Designing a minibinder for an Actinomycetes core-binding domain protein

The target is a core-binding (CB) domain-containing protein from Actinomycetes, possibly just one domain of it.

Target sequence: MFVAMVEGWETQQRARFLKADTIAARVALVRRLVEFSNQYPWQWRPAEVEAFFDHLRSGPRPIVVSTARGYQTTLRLFMEYVTDARYSWPMVCHQRFGQAPSQIFHEANTIVHVTEYEGQPHRRPLTYDEVQALFDAADARVGVIRSRGARVRWPRCGTPRC

Starting minibinder, 87 residues: DKDFEMMLRNIYKKLSRLAAAGDPDMAEVAKRIEETLDAIENGGLDDIIRAAKRVVAVAEKYKDSSKLVANLYQNVKDAIRELEKQQ

Predicted starting complex, target first:
């Protein structure tokens, strides 16, 4: 069932003209959460995704916030797909396993996407002098938000040959 | 079947690492998984169900002290229910 669930999501994404590399990266992330949790998507609860992101931020090279937002968006979209009643997944999972998939992200466990910028006003026209002062003051670009440069070291689980 | 086999292989790898680090209880569990994987490759439906039932029995001993074994326990129980419908 999980393989078929993923294949259906790949088909949905292709119908929206997402690029093959984008689809592959999204599917790989879903598989990483399956491997991390040892659970299928219909077994996931908020605790599983919270543990996953706690793991990704831990260690010597944690993922940067922008990468974490992208991961959360991808996993939320996957959960939207598998919880959508227009697809058979909620009904089939309930009938077979007594569990239906549920959305695992909520406002308390999702990174808030905040547009951070240097406070440039767009609500009124600036005078020529105001424009020149902003340009002259922009030499340092001090409002640029730096990503954390460390990468999360992914634990090596189950790479030995069988 | 592919979903179940893949889940068993992933858990087997993790339990085998724990057994190699000196955990004989996880070695016992890993052995029952290995028997089930062998039955998937070389046996019939009845062989798979019998081997999977042995996994459930050993997993029950450790499910309260290991989340990995608790996940194994639930996944194998669900798989036995599905396989028994095919008999």
């Amino acid at each position: 069932m999980f393989v078929a669930m993923v294949e259906g999501w790949e088909t949905q994404q292709r119908a929206r003209f997402l690029k093959a590399d984008t689809i592959a990266a999204r599917v790989a992330l879903v598989r990483r959460l399956v491997e991390f949790s040892n659970q299928y998507p219909w077994q996931w609860r908020p605790a599983e995704v919270e543990a996953f992101f706690d793991h990704l931020r831990s260690g010597p090279r944690p993922i940067v916030v922008s990468t974490a937002r992208g991961y959360q968006t991808t996993l939320r979209l996957f959960m939207e797909y598998v919880t959508d009643a227009r697809y058979s997944w909620p009904m089939v999972c309930h009938q077979r396993f007594g569990q239906a998939p549920s959305q695992i992200f909520h406002e308390a466990n999702t990174i808030v996407h905040v547009t951070e910028y240097e406070g440039q006003p767009h609500r009124r026209p600036l005078t020529y002098d105001e424009v020149q002062a902003l340009f002259d003051a922009a030499d340092a670009r001090v409002g640029v938000i730096r990503s954390r440069g460390a990468r999360v070291r992914w634990p090596r689980c189950g790479t030995p040959r069988c | 079947d592919k979903d179940f086999e893949m889940m068993l292989r992933n858990i087997y790898k993790k339990l085998s690492r724990l057994a190699a680090a000196g955990d004989p209880d996880m070695a016992e569990v890993a052995k029952r998984i290995e028997e089930t994987l062998d039955a998937i490759e070389n046996g019939g439906l009845d062989d798979i169900i019998r081997a999977a039932k042995r996994v459930v029995a050993v997993a029950e001993k450790y499910k309260d002290s290991s989340k990995l074994v608790a996940n194994l326990y639930q996944n194998v129980k669900d798989a036995i229910r599905e396989l028994e419908k095919q008999q």

The site includes the target's first residues, Met1 to Val3, and a helix that runs through Glu35 into a loop bearing Asn38, Gln39 and Tyr40. Gln43, Glu48 and Phe97 lie alongside. The binder meets this surface with helices 1 and 4. All structures and binding effects here are computed and would need experimental confirmation.

Each candidate is compared with the baseline, the best design so far. Swapped residues are always the binder's, and the partners they touch are the target's.

Problem: Aspartate 3 to histidine, lysine 14 to arginine, arginine 17 to glutamate and glutamine 74 to serine come together. In helix 1, Asp3 hydrogen-bonds to the backbone of Met1 through Val3, and Lys14 to Asn38 and the Glu35 backbone. Arg17 has no steady partner, and Gln74 grazes Gln43. Would this mature affinity?

Solution: No, predicted affinity erodes sharply. No reliable binding arrangement emerges, perhaps because those hydrogen bonds are disrupted.

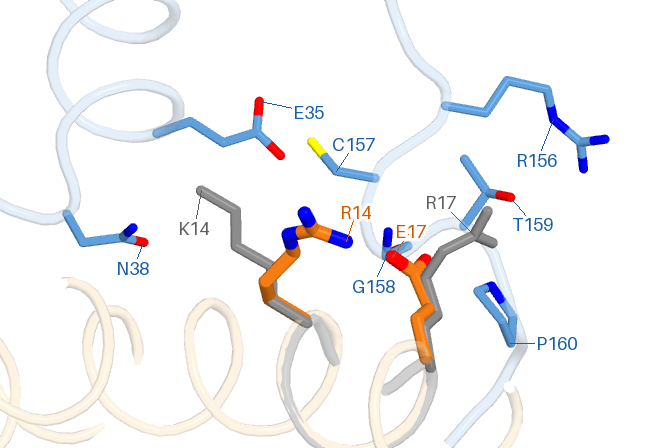
Lysine 14 to arginine and arginine 17 to glutamate, overlaid near target Glu35 and Asn38, with old side chains gray, new ones orange and target residues blue. Each close-up shows one of several predicted models, with close polar atoms joined by dashes; some don't hold up in repeat predictions, and the text doesn't count them.

Problem: Up, down or flat: binding after methionine 7 to leucine, lysine 13 to glutamine, lysine 14 to glutamine and glutamate 82 to aspartate? Met7, in helix 1, rests against Asn38 through Tyr40. Lys14 bonds as before, Lys13 lacks a partner, and Glu82 brushes Arg96 and Phe97.

Solution: Far down, by prediction, with no dependable placement. Losing the reach of Met7 or the charge of Lys14 may be responsible.

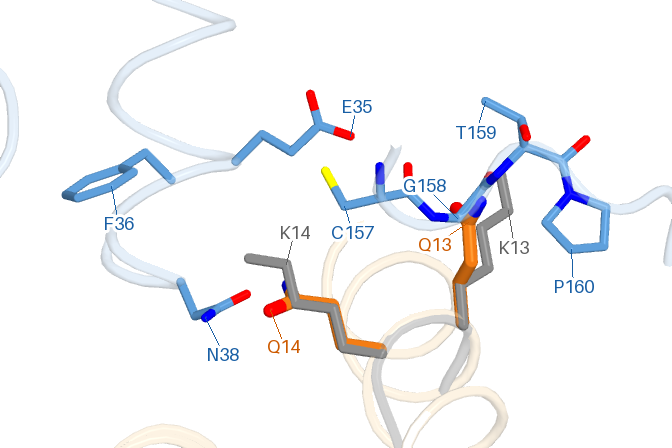
Lysines 13 and 14 to glutamine, overlaid near target Glu35, Phe36 and Asn38.

Problem: Do lysine 2 to glutamate, methionine 6 to phenylalanine and alanine 52 to serine reduce the binder's hold? Only Met6, in helix 1, has a steady contact, with Phe2.

Solution: No, the modelled hold becomes firmer, and this is the new baseline. Glu2 grazes Val3, Phe6 grazes Val34, and Ser52 in helix 3 has no partner. Such light contacts do not explain the gain.

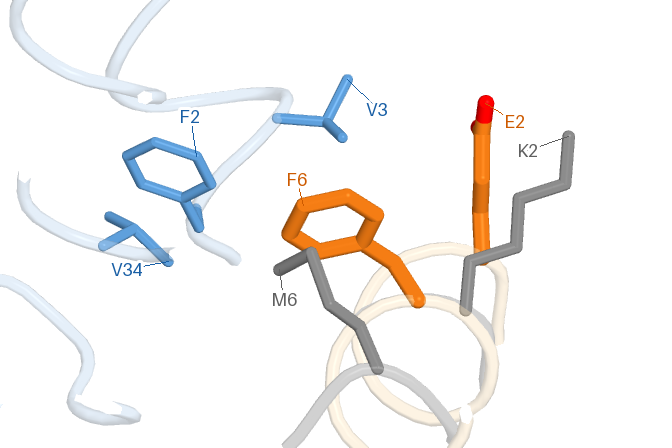
Methionine 6 to phenylalanine and lysine 2 to glutamate, with target Phe2, Val3 and Val34.

Problem: What are phenylalanine 6 to leucine and lysine 14 to glutamate likely to do to binding? Phe6 skims Val34, while Lys14 bonds to Asn38 and the backbone of Glu35 and Phe36.

Solution: They are predicted to diminish it greatly, leaving the binder's position uncertain. Backbone oxygens at a helix end suit a positive hydrogen-bond donor and would probably repel glutamate.

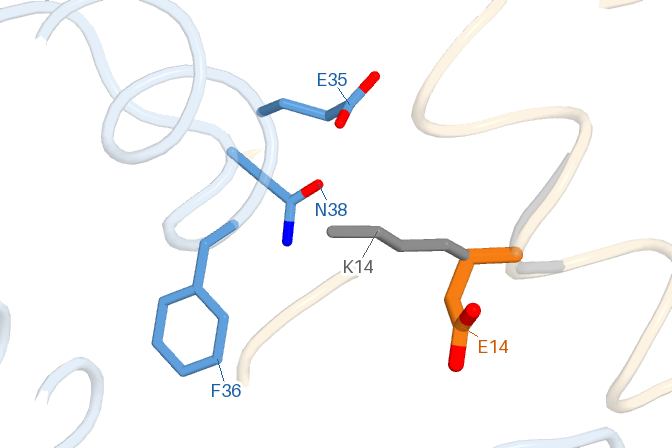
Lysine 14 to glutamate, overlaid near target Glu35, Phe36 and Asn38.

Problem: Would aspartate 3 to asparagine, asparagine 75 to threonine and glutamate 82 to asparagine mature affinity? Asp3 holds the target's first residues. In helix 4, Asn75 bonds to Gln43 and the Asn38 backbone, and Glu82 brushes Arg96 and Phe97.

Solution: No, computed affinity falls steeply, without a credible complex. Asparagine may accept backbone hydrogen bonds less well than charged aspartate, and threonine may not span Asn75's partners.

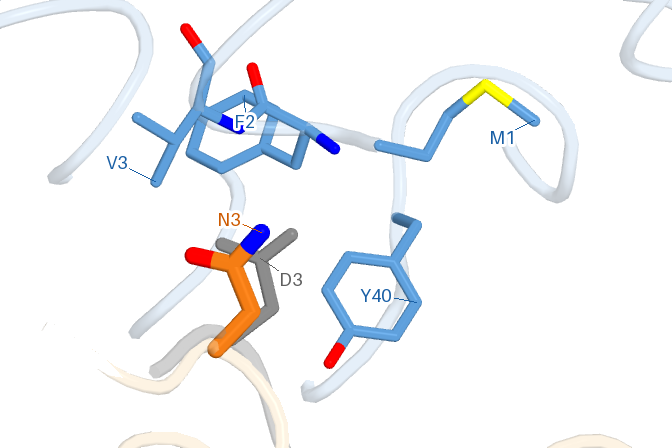
Aspartate 3 to asparagine, overlaid near target Met1, Phe2, Val3 and Tyr40.

Problem: Up, down or flat after aspartate 1 to leucine, lysine 67 to methionine, asparagine 71 to serine and glutamine 74 to asparagine? In helix 4, Lys67 forms a salt bridge with Glu48, and Asn71 bonds to Gln39 and the Ser37 backbone. Gln74 grazes Gln43, and Asp1 lacks a partner.

Solution: Predicted binding is far down, with no settled placement. Methionine cannot form the salt bridge, and serine may be too short to replace Asn71.

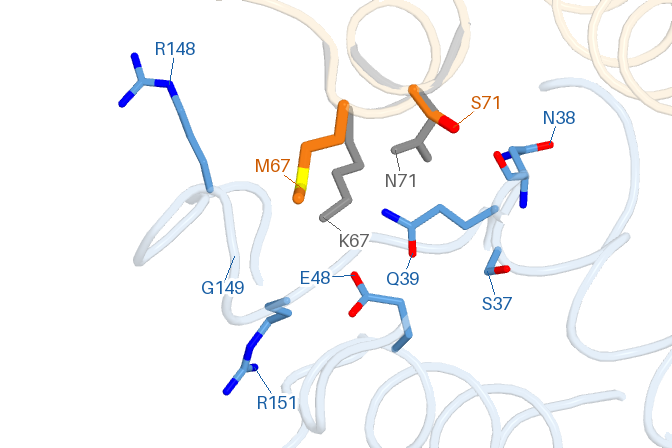
Lysine 67 to methionine and asparagine 71 to serine, overlaid near target Ser37, Gln39 and Glu48.

Problem: Do asparagine 10 to glutamate and asparagine 71 to leucine loosen the hold? Asn10, in helix 1, bonds to Asn38 and the Glu35 backbone, and Asn71 to Ser37 and Gln39.

Solution: Yes, the expected hold is much reduced, and no trustworthy arrangement appears. Neither new side chain normally donates hydrogen bonds, which the target's backbone oxygens probably need.

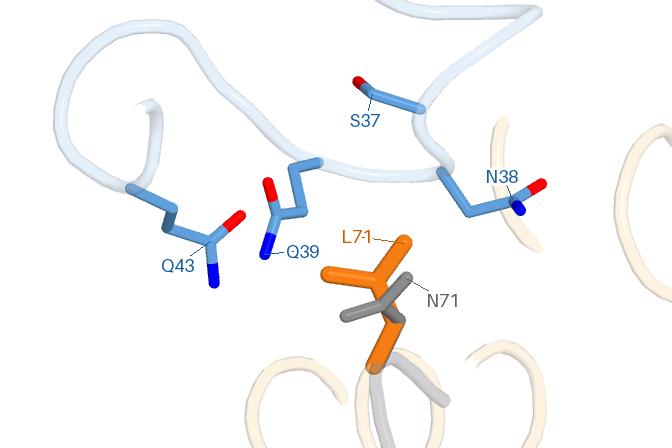
Asparagine 71 to leucine, overlaid near target Ser37, Asn38 and Gln39.

Problem: What is likely to follow from phenylalanine 6 to serine, lysine 14 to arginine, arginine 17 to asparagine and asparagine 75 to histidine? Phe6 skims Val34, Lys14 and Asn75 both bond to Asn38, and Arg17 has no steady contact.

Solution: Much weaker predicted binding, with no convincing placement. The bulkier arginine and histidine may fit poorly around Asn38, though neither swap is isolated.

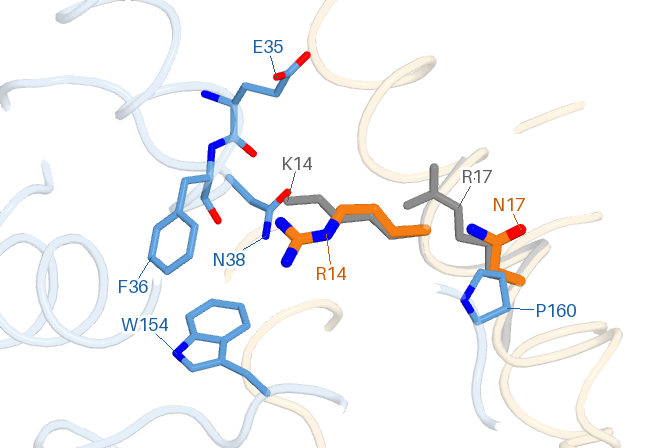
Lysine 14 to arginine and arginine 17 to asparagine, overlaid near target Glu35, Phe36 and Asn38.

Problem: Would phenylalanine 4 to histidine and lysine 85 to leucine count as affinity-maturing? Phe4, in helix 1, lightly touches Tyr40, and Lys85, late in helix 4, has no partner.

Solution: Yes, predicted affinity matures, and both swaps join the baseline. His4 still only grazes Tyr40, and Leu85 makes no steady contact. Binder Phe6 settles against Val34, which may help, although binder Asn71 loses its bond to Gln39.

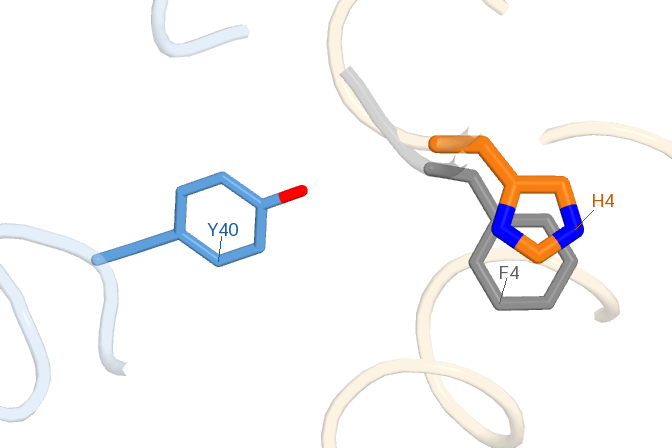
Phenylalanine 4 to histidine, with target Tyr40.

Problem: Up, down or flat with aspartate 3 to asparagine, phenylalanine 6 to aspartate, asparagine 10 to lysine and asparagine 75 to glutamate? Asp3 grips the target's first residues, Phe6 lies against Val34 and Glu35, and both asparagines bond to Asn38.

Solution: Computed binding is steeply down, and the binder's position is unresolved. Several hydrogen-bonding groups change at once, and Asp6 may also repel Glu35.

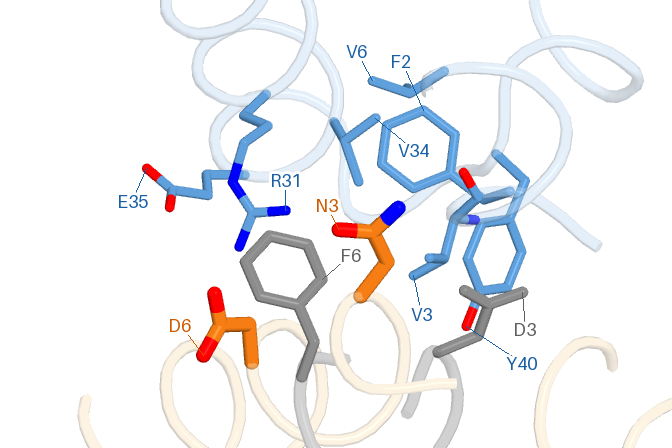
Aspartate 3 to asparagine and phenylalanine 6 to aspartate, overlaid near target Phe2, Val34, Glu35 and Tyr40.

Problem: Do aspartate 78 to asparagine and leucine 85 to alanine weaken the hold? Asp78, in helix 4, rests on Phe97, while Leu85 lacks a partner.

Solution: Yes, the predicted hold is reduced, and the baseline stands. Asn78 keeps the Phe97 contact, but binder Glu82 loses its own, which may explain the decline.

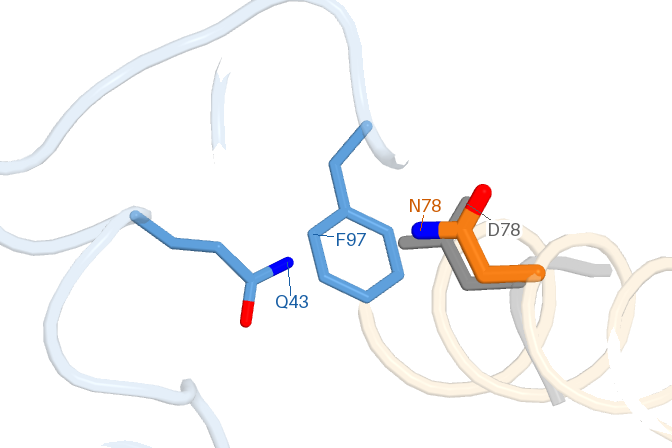
Aspartate 78 to asparagine, with target Gln43 and Phe97.

Problem: What are phenylalanine 6 to tryptophan, methionine 7 to phenylalanine, alanine 30 to valine and serine 52 to alanine likely to do? Phe6 touches Val34 and Glu35, and Met7 lines the Asn38 loop. The other two, in helices 2 and 3, have no steady contacts.

Solution: They greatly diminish modelled binding, and no reliable complex emerges. The larger rings may crowd the interface.

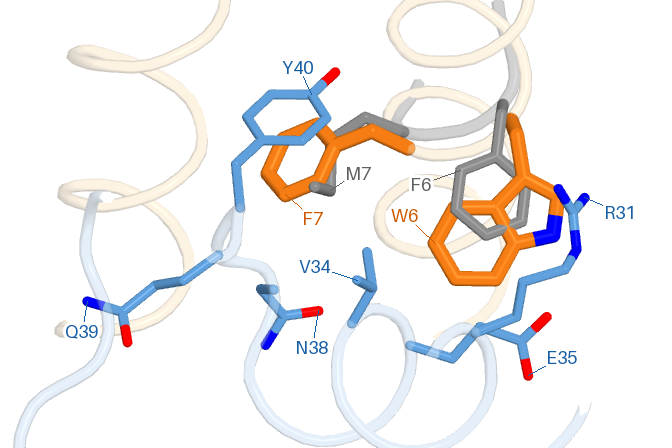
Phenylalanine 6 to tryptophan and methionine 7 to phenylalanine, overlaid near target Val34, Glu35, Asn38 and Tyr40.

Problem: Would phenylalanine 6 to tyrosine, leucine 15 to valine, glutamate 41 to lysine and tyrosine 73 to histidine mature affinity? Only Phe6 steadily touches the target, at Val34 and Glu35.

Solution: Yes, computed affinity improves, and this becomes the baseline. Tyr6 keeps those contacts, reaches Phe2 and hydrogen-bonds to Glu35. The others remain without partners, so the added hydroxyl is a plausible cause, though it is not tested alone.

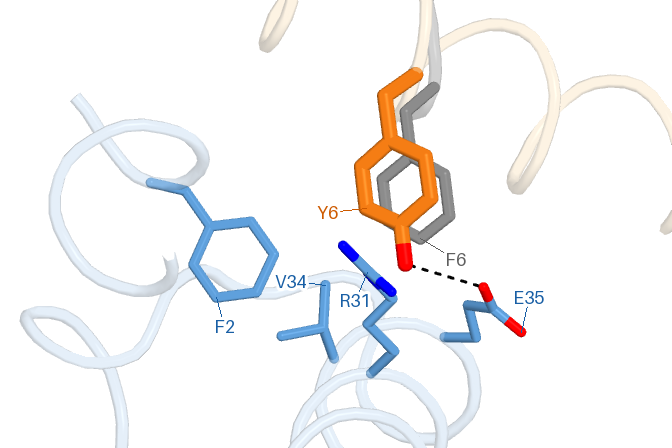
Phenylalanine 6 to tyrosine, with target Phe2, Arg31, Val34 and Glu35.

Problem: Up, down or flat: binding after methionine 7 to glutamine and asparagine 10 to leucine? Met7 spans Asn38 through Tyr40, and Asn10 bonds to Glu35 and Asn38.

Solution: Far down in the prediction. Gln7 retains only Tyr40, Leu10 touches Glu35 without hydrogen bonds, and binder Lys14 loses its bond to Phe36. Thinner packing and lost bonds probably both contribute.

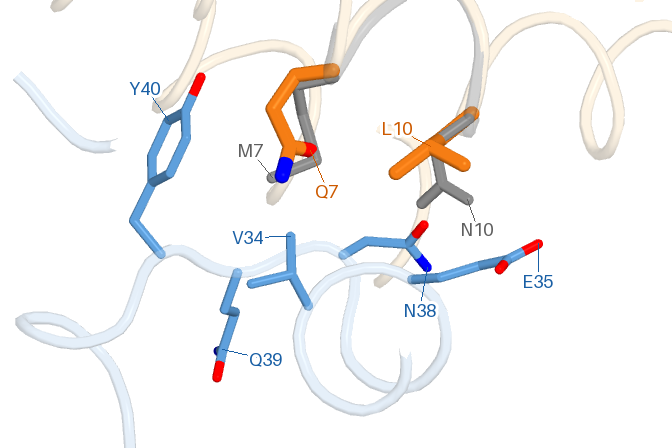
Methionine 7 to glutamine and asparagine 10 to leucine, with target Glu35, Asn38 and Tyr40.

Problem: Do glutamate 2 to leucine and asparagine 10 to lysine reduce the hold? Glu2 grazes Val3, and Asn10 links Asn38 with the Glu35 backbone.

Solution: Yes, the modelled hold is greatly reduced, although Leu2 rests on Val3 and Lys10 forms a salt bridge with Glu35. The binder shifts, and its Tyr6 leaves Phe2 and Val34. The new contacts apparently cannot replace asparagine's compact fit.

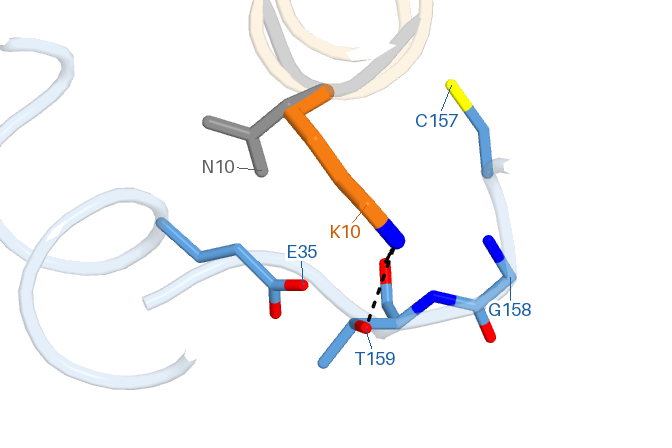
Asparagine 10 to lysine near target Glu35, with the old binder laid onto the new pose.

Problem: What are isoleucine 11 to tyrosine and glutamate 82 to arginine likely to do? Ile11, in helix 1, sits against Asn38, while Glu82 now forms a salt bridge with Arg96 and touches Phe97.

Solution: They are expected to diminish binding sharply. Arg82 keeps Phe97 but loses the bridge. Tyr11 bonds to the Asn38 backbone as binder Asn75 lets go of it, and binder Tyr6 loses packing against Val34 and Glu35. Charge repulsion and crowding are plausible causes.

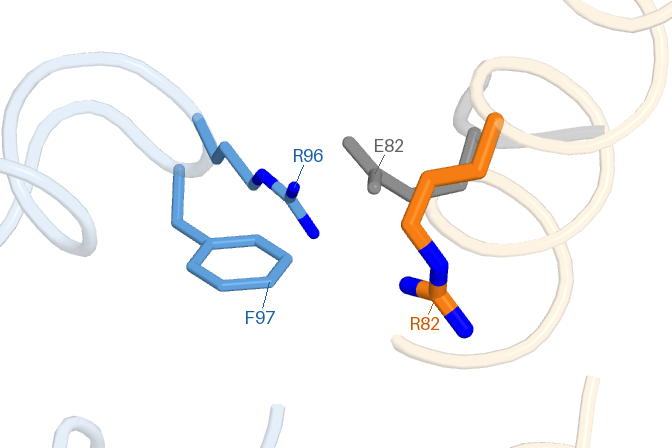
Glutamate 82 to arginine, with target Arg96 and Phe97.

The best design is the candidate that introduces Tyr6, and it is predicted to bind far better than the start, with a confidently modelled interface. Its retained swaps give it Glu2, His4, Tyr6, Val15, Lys41, Ser52, His73 and Leu85.

Final sequence: DEDHEYMLRNIYKKVSRLAAAGDPDMAEVAKRIEETLDAIKNGGLDDIIRASKRVVAVAEKYKDSSKLVANLHQNVKDAIRELELQQ

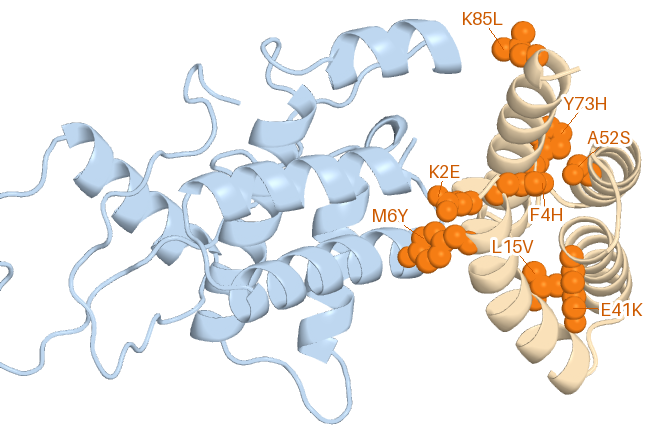
The final complex, with the target pale blue, the binder pale orange and side chains that differ from the start as orange spheres.

The predictions favor a binder that hydrogen-bonds to the target's exposed backbone and surrounds target Asn38. On helix 1, that means aspartate at 3 for the target's first residues, tyrosine at 6 for Phe2, Val34 and Glu35, flexible methionine at 7 and compact isoleucine at 11 against the loop, and the donors asparagine at 10 and lysine at 14. On helix 4, they favor asparagines at 71 and 75, lysine at 67 opposite target Glu48, and acidic residues at 78 and 82 near target Phe97 and Arg96.

They disfavor replacing those hydrogen-bonding groups, even with similar ones, adding bulk at 7 or 11, and reversing the charge at 14 or 82. Because every candidate combines swaps, each of these preferences remains an inference.